Reading an antibody interface on alginate lyase

How does an antibody grip a patch made mostly of loops, where positive and negative side chains lie beside cysteines, exposed backbone and scattered nonpolar groups? This site on alginate lyase poses that problem. Covering a polar group strips away its water, and a binder has to offer something in return.

Target sequence: MNFIVIVRNSEECEMALEMRESCERCAVSLTADGPASICSFECTFCPDCTAAMASACPNCGGELVVRPRRKVA

Starting antibody Fv, heavy and light variable domains: VH: QVQLVQSGAEVKKPGASVKVSCKASGYTFTDLSMHWVRQAPGQGLEWMGYINPKHDVTKYNEKFKGKATMTSDTSASTAYMELSSLRSDDTAVYYCARTAPISPGIMDYWGQGTTVTVSS VL: DIVMTQSPSTLSASVGDRVTITCKASQSIFKRLAWYQQKPGKAPKLLISDASNLESGVPSRFSGSGSGTEFTLTISSLQPDDFATYFCQQALRNTLTFGQGTKLEIK

Computed backbone of the complex, before any changes:
């Protein structure tokens, strides 16, 4: 019997995008299947705020790209 | 050119309420959130929250939930903050301040402040 | 909440001196730090955004530097008009917080 024990699976899928529910600049609600932009640290902004900031994340200085929409209920 | 003009000083008794106004000019009022910041006598600055007037959404510092209510009237380009159930330790200067357009949470223009005094 | 700690609390200096005020964040805030100047009876005035960006109309003797958790405001040659209280403020997100302030007194 090998001793490779599956570590207790308390882990959620930590690799999944964090689908934040509000814009970090203006607080407007965001839905997981709706439009939003993210930086590499997943700071999340609505389309209007993304445009106002010229697609640059105010926190890290990196690009803001369109967040993939999550369509699974 | 950007200007934030606040309502005048208020003297209140404990238990009363006060509503402070902040009229904005020189920019499109709905484009930028408005912050509220307090400063007790001889003390530092304390962020209370902000309102997004375009969507009528607020974010409060947990410390001031239930004490402060932030609203706006977009037709008048005016933000409001109401303080309820006033106590003597609510005595402070209250500032409105505009969010910087590309630097969220940094406040580039400030109102002149409104002194609220709560005394028995 | 991110705690902002300024040092010193009070600073006495002479006209012409170079002064430095330090602000430390309890966790990394990238460069998301602002510096404000406040004179007695007046509203705060924004001096520096995002650690190092000098606001329009602010004298070039003011500069800011730092990232992560440690930040400095420097006045290269102190003038009489610089007598004030200075606050740092983090703007990373959520609950915004200020340092406790540094009162700059001119000898």
């Amino acid at each position: 019997m090998n001793f490779i024990v599956i570590v207790r699976n308390s882990e959620e899928c930590e690799m999944a995008l964090e689908m934040r529910e509000s814009c970090e600049r203006c607080a407007v609600s965001l839905t997981a299947d709706g439009p939003a932009s993210i930086c590499s640290f997943e700071c999340t902004f609505c389309p209007d705020c993304t445009a106002a900031m010229a697609s640059a994340c105010p926190n890290c200085g990196g690009e803001l790209v369109v967040r993939p929409r999550r369509k699974v209920a | 050119q950007v200007q934030l003009v606040q309502s005048g000083a208020e003297v209140k008794k404990p238990g009363a309420s006060v509503k402070v106004s902040c009229k904005a000019s020189g920019y499109t009022f709905t484009d930028l959130s408005m912050h509220w910041v307090r400063q007790a006598p001889g003390q530092g600055l304390e962020w209370m929250g902000y309102i997004n007037p375009k969507h009528d959404v607020t974010k409060y510092n947990e410390k001031f939930k239930g004490k402060a209510t932030m609203t706006s009237d977009t037709s008048a380009s005016t933000a409001y903050m109401e303080l309820s159930s006033l106590r003597s330790d609510d005595t402070a200067v209250y500032y409105c301040a505009r969010t910087a357009p590309i630097s969220p949470g940094i406040m580039d223009y400030w109102g002149q402040g409104t002194t609220v005094t709560v005394s028995s | 909440d991110i705690v902002m700690t300024q040092s010193p609390s009070t600073l006495s200096a002479s006209v012409g001196d170079r002064v430095t005020i330090t602000c430390k964040a309890s966790q990394s805030i990238f460069k998301r730090l602002a510096w404000y100047q406040q004179k007695p009876g007046k509203a705060p005035k924004l001096l520096i955004s995002d650690a190092s960006n000098l606001e329009s109309g602010v004298p070039s003797r003011f500069s800011g530097s730092g990232s992560g958790t440690e930040f400095t405001l420097t006045i290269s040659s102190l003038q009489p008009d610089d007598f004030a209280t200075y606050f740092c403020q983090q703007a990373l997100r959520n609950t915004l917080t200020f340092g406790q302030g540094t009162k700059l007194e001119i000898k």

Every structure and binding outcome here comes from prediction, and none has been measured. Residues are numbered sequentially along each chain, not by an antibody scheme. Each round makes one substitution in the template, the best design so far, and is judged against it.

Problem: Heavy T99, in CDR-H3, makes no lasting contact with the target. Does heavy T99->E tend to improve or spoil binding?

Solution: It improves predicted binding greatly, and heavy E99 joins the template. The glutamate only grazes target R25, so direct contact explains little. Attraction between their opposite charges, which can act across a gap, is a plausible reason.

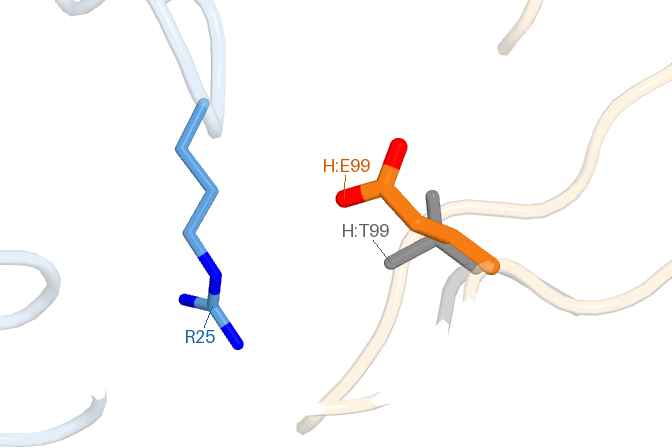
Heavy T99->E beside target R25, with the old side chain gray, the new one orange and the target blue. Throughout, dashed lines are the polar contacts of just the one model drawn; a bond that most other predictions lack is treated as absent in the text.

Problem: Heavy N52, in CDR-H2, rests against target C26. Would you expect heavy N52->D to make a better or a worse binder?

Solution: A far worse binder is predicted, and the template stands. The variant cannot be placed reliably on the target. Aspartate is nearly the same shape as asparagine, so the added charge or the missing amide hydrogen-bond donor is probably responsible.

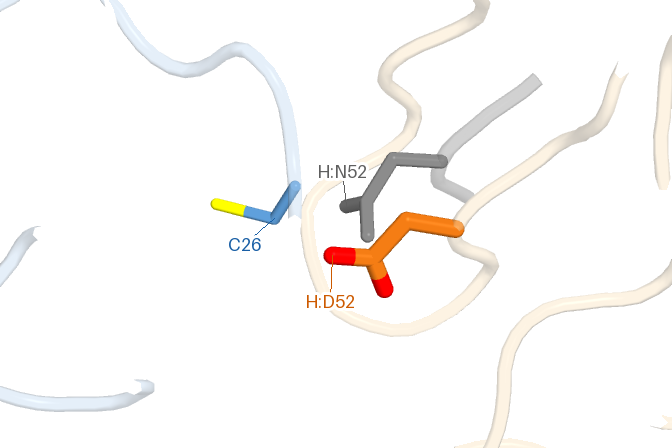
Heavy N52->D beside target C26.

Problem: Heavy P104, in CDR-H3, lies against target R25, M53 and P58. Does heavy P104->V reduce affinity?

Solution: Yes, predicted affinity falls sharply, so proline stays. Valine still meets target R25 and P58 but misses M53, and the backbone of heavy P101 loses its hydrogen bond to target R25. Proline's ring restricts the backbone and may hold the loop in a shape that serves its neighbours.

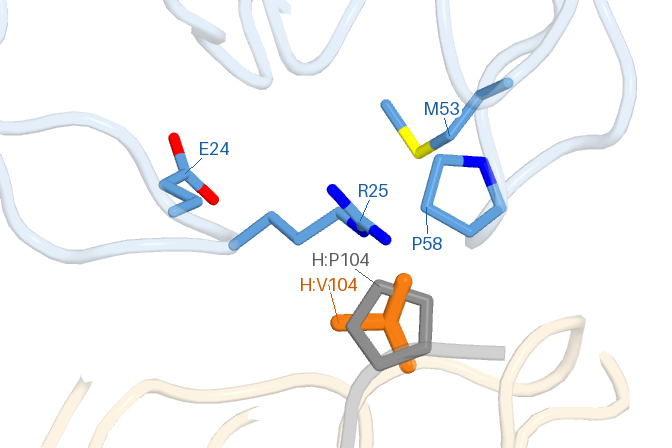
Heavy P104->V with target E24, R25, M53 and P58.

Problem: Light L92, in CDR-L3, leans on target N59. How would you characterise the impact of light L92->T on the bound state?

Solution: The modelled bound state is destabilised, and the template is unchanged. Threonine keeps no regular contact with the target, although light R93 gains packing against target E24. The shorter, more polar side chain probably cannot cover target N59.

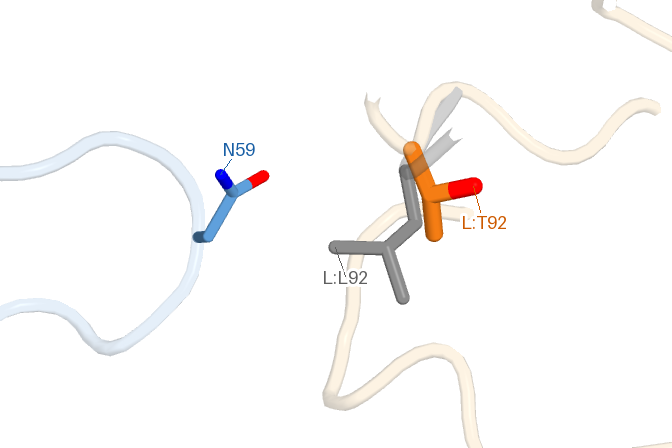
Light L92->T near target N59.

Problem: Heavy K54, in CDR-H2, forms a salt bridge with target D48. Should you worry that heavy K54->E might wreck binding?

Solution: Binding is indeed predicted to worsen, so lysine remains. Glutamate puts a negative charge close to target D48, presumably turning an attraction into a repulsion.

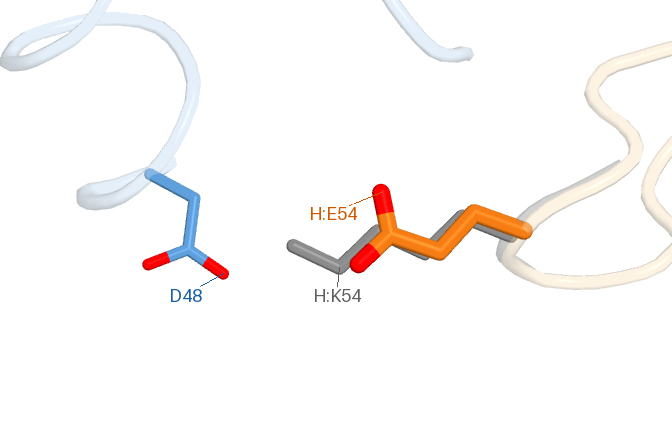
Heavy K54->E near target D48.

Problem: The template still has light L92 against target N59. Does light L92->F tend to help or harm binding?

Solution: It helps predicted binding, and light F92 is carried forward. Phenylalanine touches the same partner, target N59. Its broad, flat ring may cover that residue more fully, which fits the order at this position: threonine below leucine, and leucine below phenylalanine.

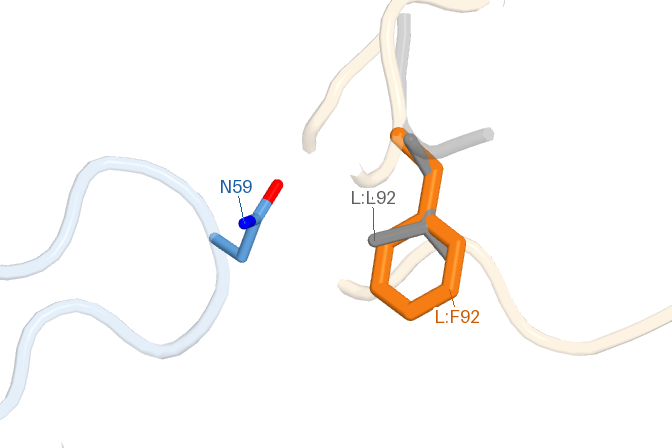
Light L92->F beside target N59.

Problem: Light R32, in CDR-L1, lies along target P58 and N59, hydrogen bonding to N59 and to the backbone of P58. Does light R32->N give a better or a worse binder?

Solution: A worse one, by prediction, and arginine is retained. Asparagine preserves both hydrogen bonds and the packing against target N59, but no longer packs against P58. Arginine's long side chain, and perhaps its charge, seems to contribute something beyond those bonds.

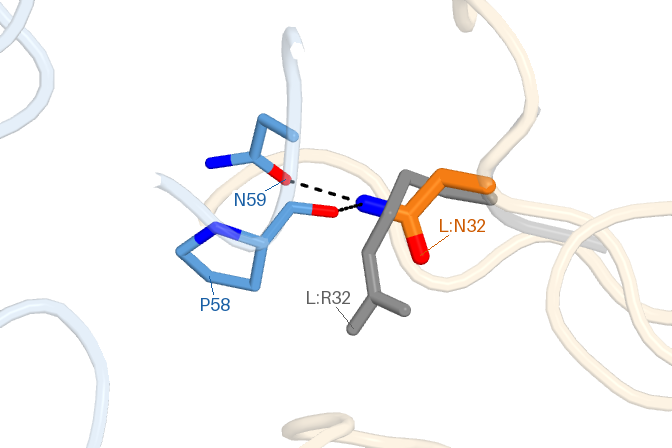
Light R32->N with target P58 and N59.

Problem: Heavy S33, in CDR-H1, just brushes target R25. Does heavy S33->R lower affinity?

Solution: Yes, computed affinity drops steeply, and the template keeps serine. No dependable bound arrangement emerges. A bulky positive residue could both crowd and repel target R25, so a faint contact need not mean there is room to spare.

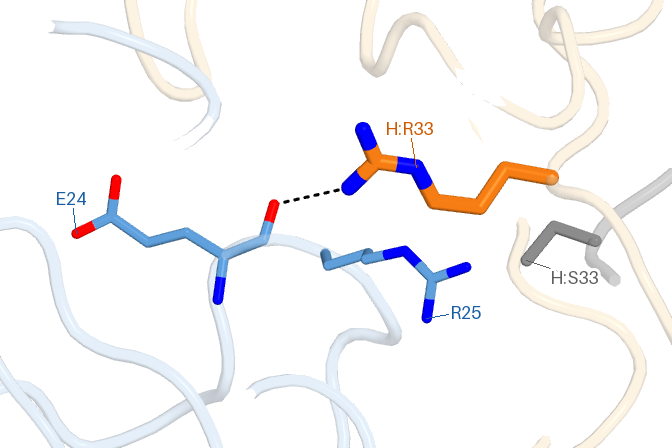
Heavy S33->R with target E24 and R25.

Problem: Light R32 offers target P58 and N59 both packing and hydrogen bonds. What does light R32->F do to the bound state?

Solution: The bound state is predicted to be strongly destabilised, and the substitution is set aside. The placement is too uncertain for contacts to be read. Phenylalanine cannot supply arginine's side-chain hydrogen bonds, which may be why it fares worse than asparagine.

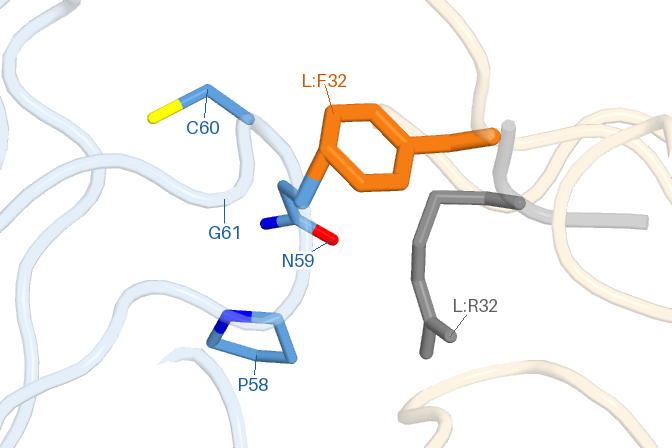
Light R32->F with target P58, N59, C60 and G61.

Problem: Light R32->W puts tryptophan in place of the same arginine beside target P58 and N59. Is there reason to fear for binding?

Solution: Yes, binding is predicted to be far worse, and arginine stays. Again there is no trustworthy model of the complex. Tryptophan has a hydrogen-bond donor, but it is fixed in a large, rigid ring system that may be unable to present it here.

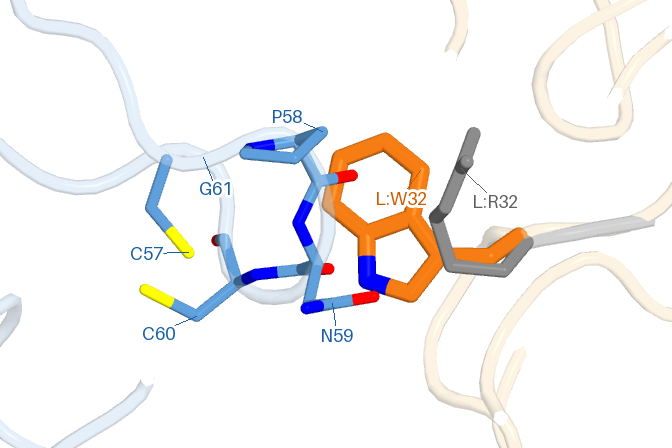
Light R32->W, with the variant laid onto the template's pose, near target C57, P58, N59, C60 and G61.

Problem: Light R93, in CDR-L3, forms a salt bridge with target E24 but sits near the like-charged target R20. It also touches target C43 and hydrogen bonds through its backbone to target N59. Is light R93->E likely to improve or spoil binding?

Solution: It spoils predicted binding badly and is not kept. Glutamate holds no steady contact, while heavy K59 comes to rest on target A27. Pairing with target E24, together with the other contacts, apparently outweighs any repulsion from R20.

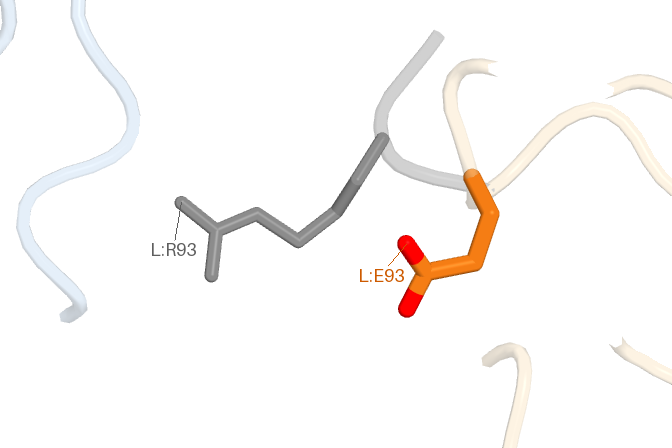
Light R93->E, with the old binder laid onto the new pose and no target residue close enough to draw.

Problem: Heavy H55, in CDR-H2, sits against target V28. Would you judge the heavy H55->N variant a better or a worse binder?

Solution: It is predicted to be worse, leaving the template as it is. Asparagine hardly reaches target V28. Heavy N52 also loses its packing against target C26, and heavy K54 its salt bridge with target D48. A ring here may help seat the whole loop.

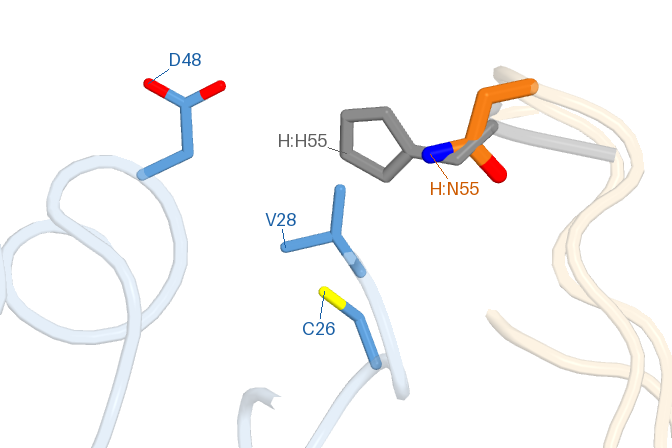
Heavy H55->N with target C26, V28 and D48.

Problem: Heavy G105, in CDR-H3, has no side chain and no persistent target contact. Does heavy G105->H reduce affinity?

Solution: No, predicted affinity increases, and heavy H105 enters the template. Histidine lies against target R25 and hydrogen bonds to the backbone of target E24 and R25. Target R25 also gains a salt bridge with heavy E99 and a hydrogen bond with the backbone of heavy A100, while heavy Y50 gains contact with target C26. This fuller network seems to outweigh two losses: the contact of heavy P104 with target M53, and the hydrogen bond from light R32 to target N59.

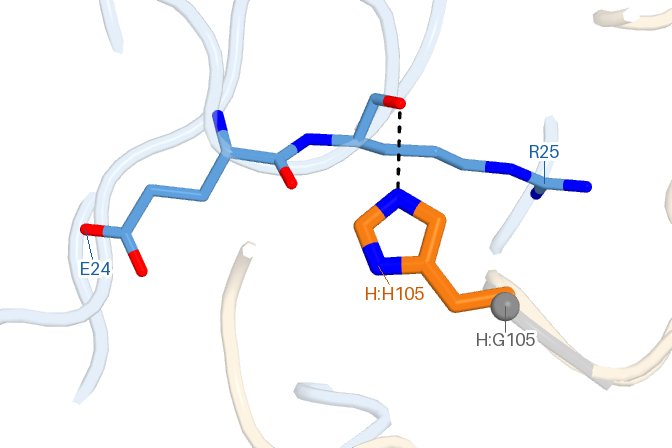
Heavy G105->H with target E24 and R25.

Problem: Heavy V57, in CDR-H2, touches target A27 and V28. How does heavy V57->A affect the bound state?

Solution: The modelled bound state is stabilised, and the template takes heavy A57. Alanine touches only target A27, but heavy Y50 now meets target R25, heavy H55 meets target C26, and light R32 regains its hydrogen bond to target N59. Hydrogen bonds to the target backbone are lost from heavy N52 to C26 and from heavy H105 to R25. The smaller residue may let its neighbours settle closer, though these mixed changes leave the cause uncertain.

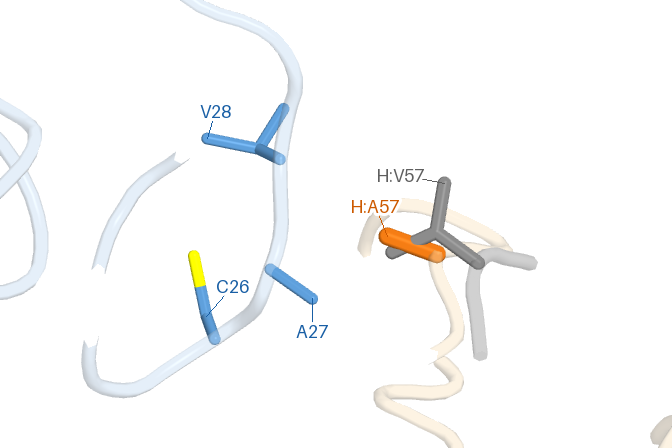
Heavy V57->A with target C26, A27 and V28.

Problem: Light N94, in CDR-L3, rests on target E24. Should light N94->L worry you?

Solution: Yes, binding is expected to worsen greatly, so asparagine stays. Leucine finds no stable contact. Target R25 loses its packing with heavy Y50 and its hydrogen bond with heavy A100, and light R93 leaves target C43. Heavy K59 picks up contacts with target S22 and A27. A nonpolar side chain probably suits the charged target E24 poorly, shifting the interface.

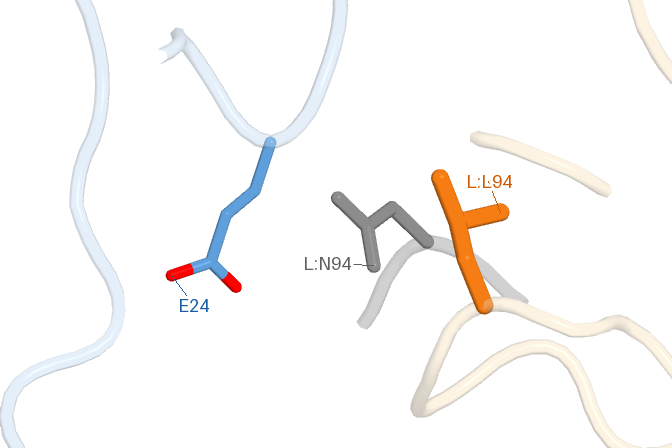
Light N94->L near target E24.

Problem: Heavy L32, in CDR-H1, makes only glancing contact with target R25. Does heavy L32->I tend to improve or spoil binding?

Solution: In the prediction it does neither, and the template keeps leucine. Isoleucine likewise just skims target R25. Exchanging similar side chains at so marginal a contact probably changes little.

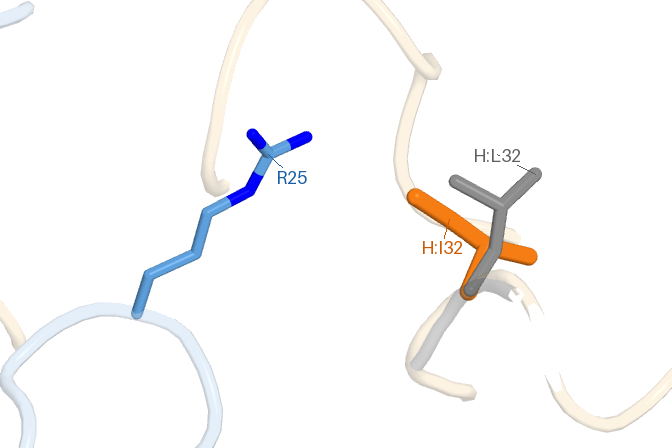
Heavy L32->I near target R25.

Problem: Heavy H55 now lies against target C26 and V28. Does heavy H55->Y make a better or a worse binder?

Solution: Neither; predicted binding stays comparable, and histidine remains. Tyrosine keeps both contacts and adds a hydrogen bond to target D48, with no evident benefit. Taken with the asparagine result, this suggests that ring packing is what counts here.

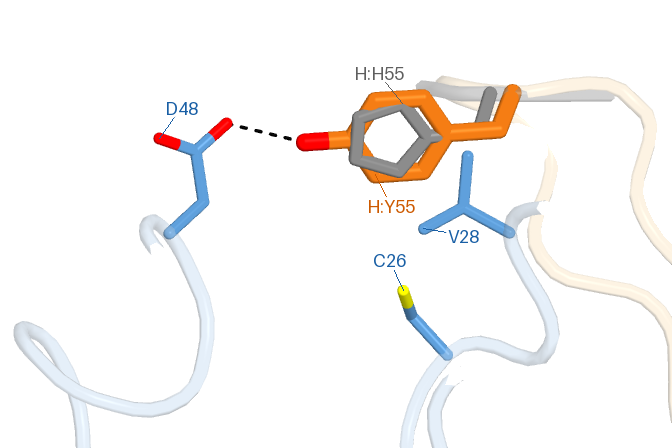
Heavy H55->Y with target C26, V28 and D48.

The best design of the series carries heavy T99->E + heavy G105->H + heavy V57->A + light L92->F. It is predicted to bind far better than the start, and its interface is modelled with confidence.

Final sequence: VH: QVQLVQSGAEVKKPGASVKVSCKASGYTFTDLSMHWVRQAPGQGLEWMGYINPKHDATKYNEKFKGKATMTSDTSASTAYMELSSLRSDDTAVYYCAREAPISPHIMDYWGQGTTVTVSS VL: DIVMTQSPSTLSASVGDRVTITCKASQSIFKRLAWYQQKPGKAPKLLISDASNLESGVPSRFSGSGSGTEFTLTISSLQPDDFATYFCQQAFRNTLTFGQGTKLEIK

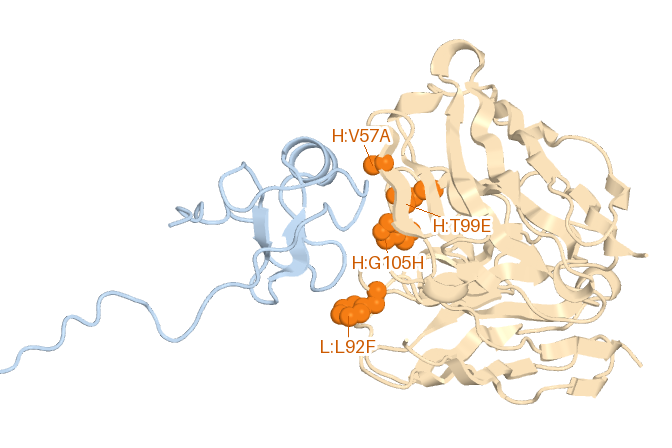
The whole final complex, with the target pale blue, the binder pale orange and the side chains that differ from the start as orange spheres.

The predictions favor a binder that surrounds target R25 with CDR-H3: an acid at heavy 99, backbone hydrogen bonds from heavy 100 and 101, proline at heavy 104 and histidine at heavy 105. Along target C26 to V28, they favor heavy Y50 flanked by a neutral amide at heavy 52, a ring at heavy 55 and a small residue at heavy 57, with a positive charge at heavy 54 facing target D48.

Around target P58 and N59, they favor arginine at light 32 and a broad nonpolar ring at light 92. Light F30 covers target F41, N59 and C60, though it, like heavy Y50, is never varied. Target E24 is best served by arginine at light 93 and asparagine at light 94.

The changes to avoid, on these predictions, are acids at heavy 52, heavy 54 or light 93, arginine at heavy 33, aromatic rings at light 32 and leucine at light 94, along with giving up the proline at heavy 104 or shrinking the side chains at heavy 55, light 32 or light 92.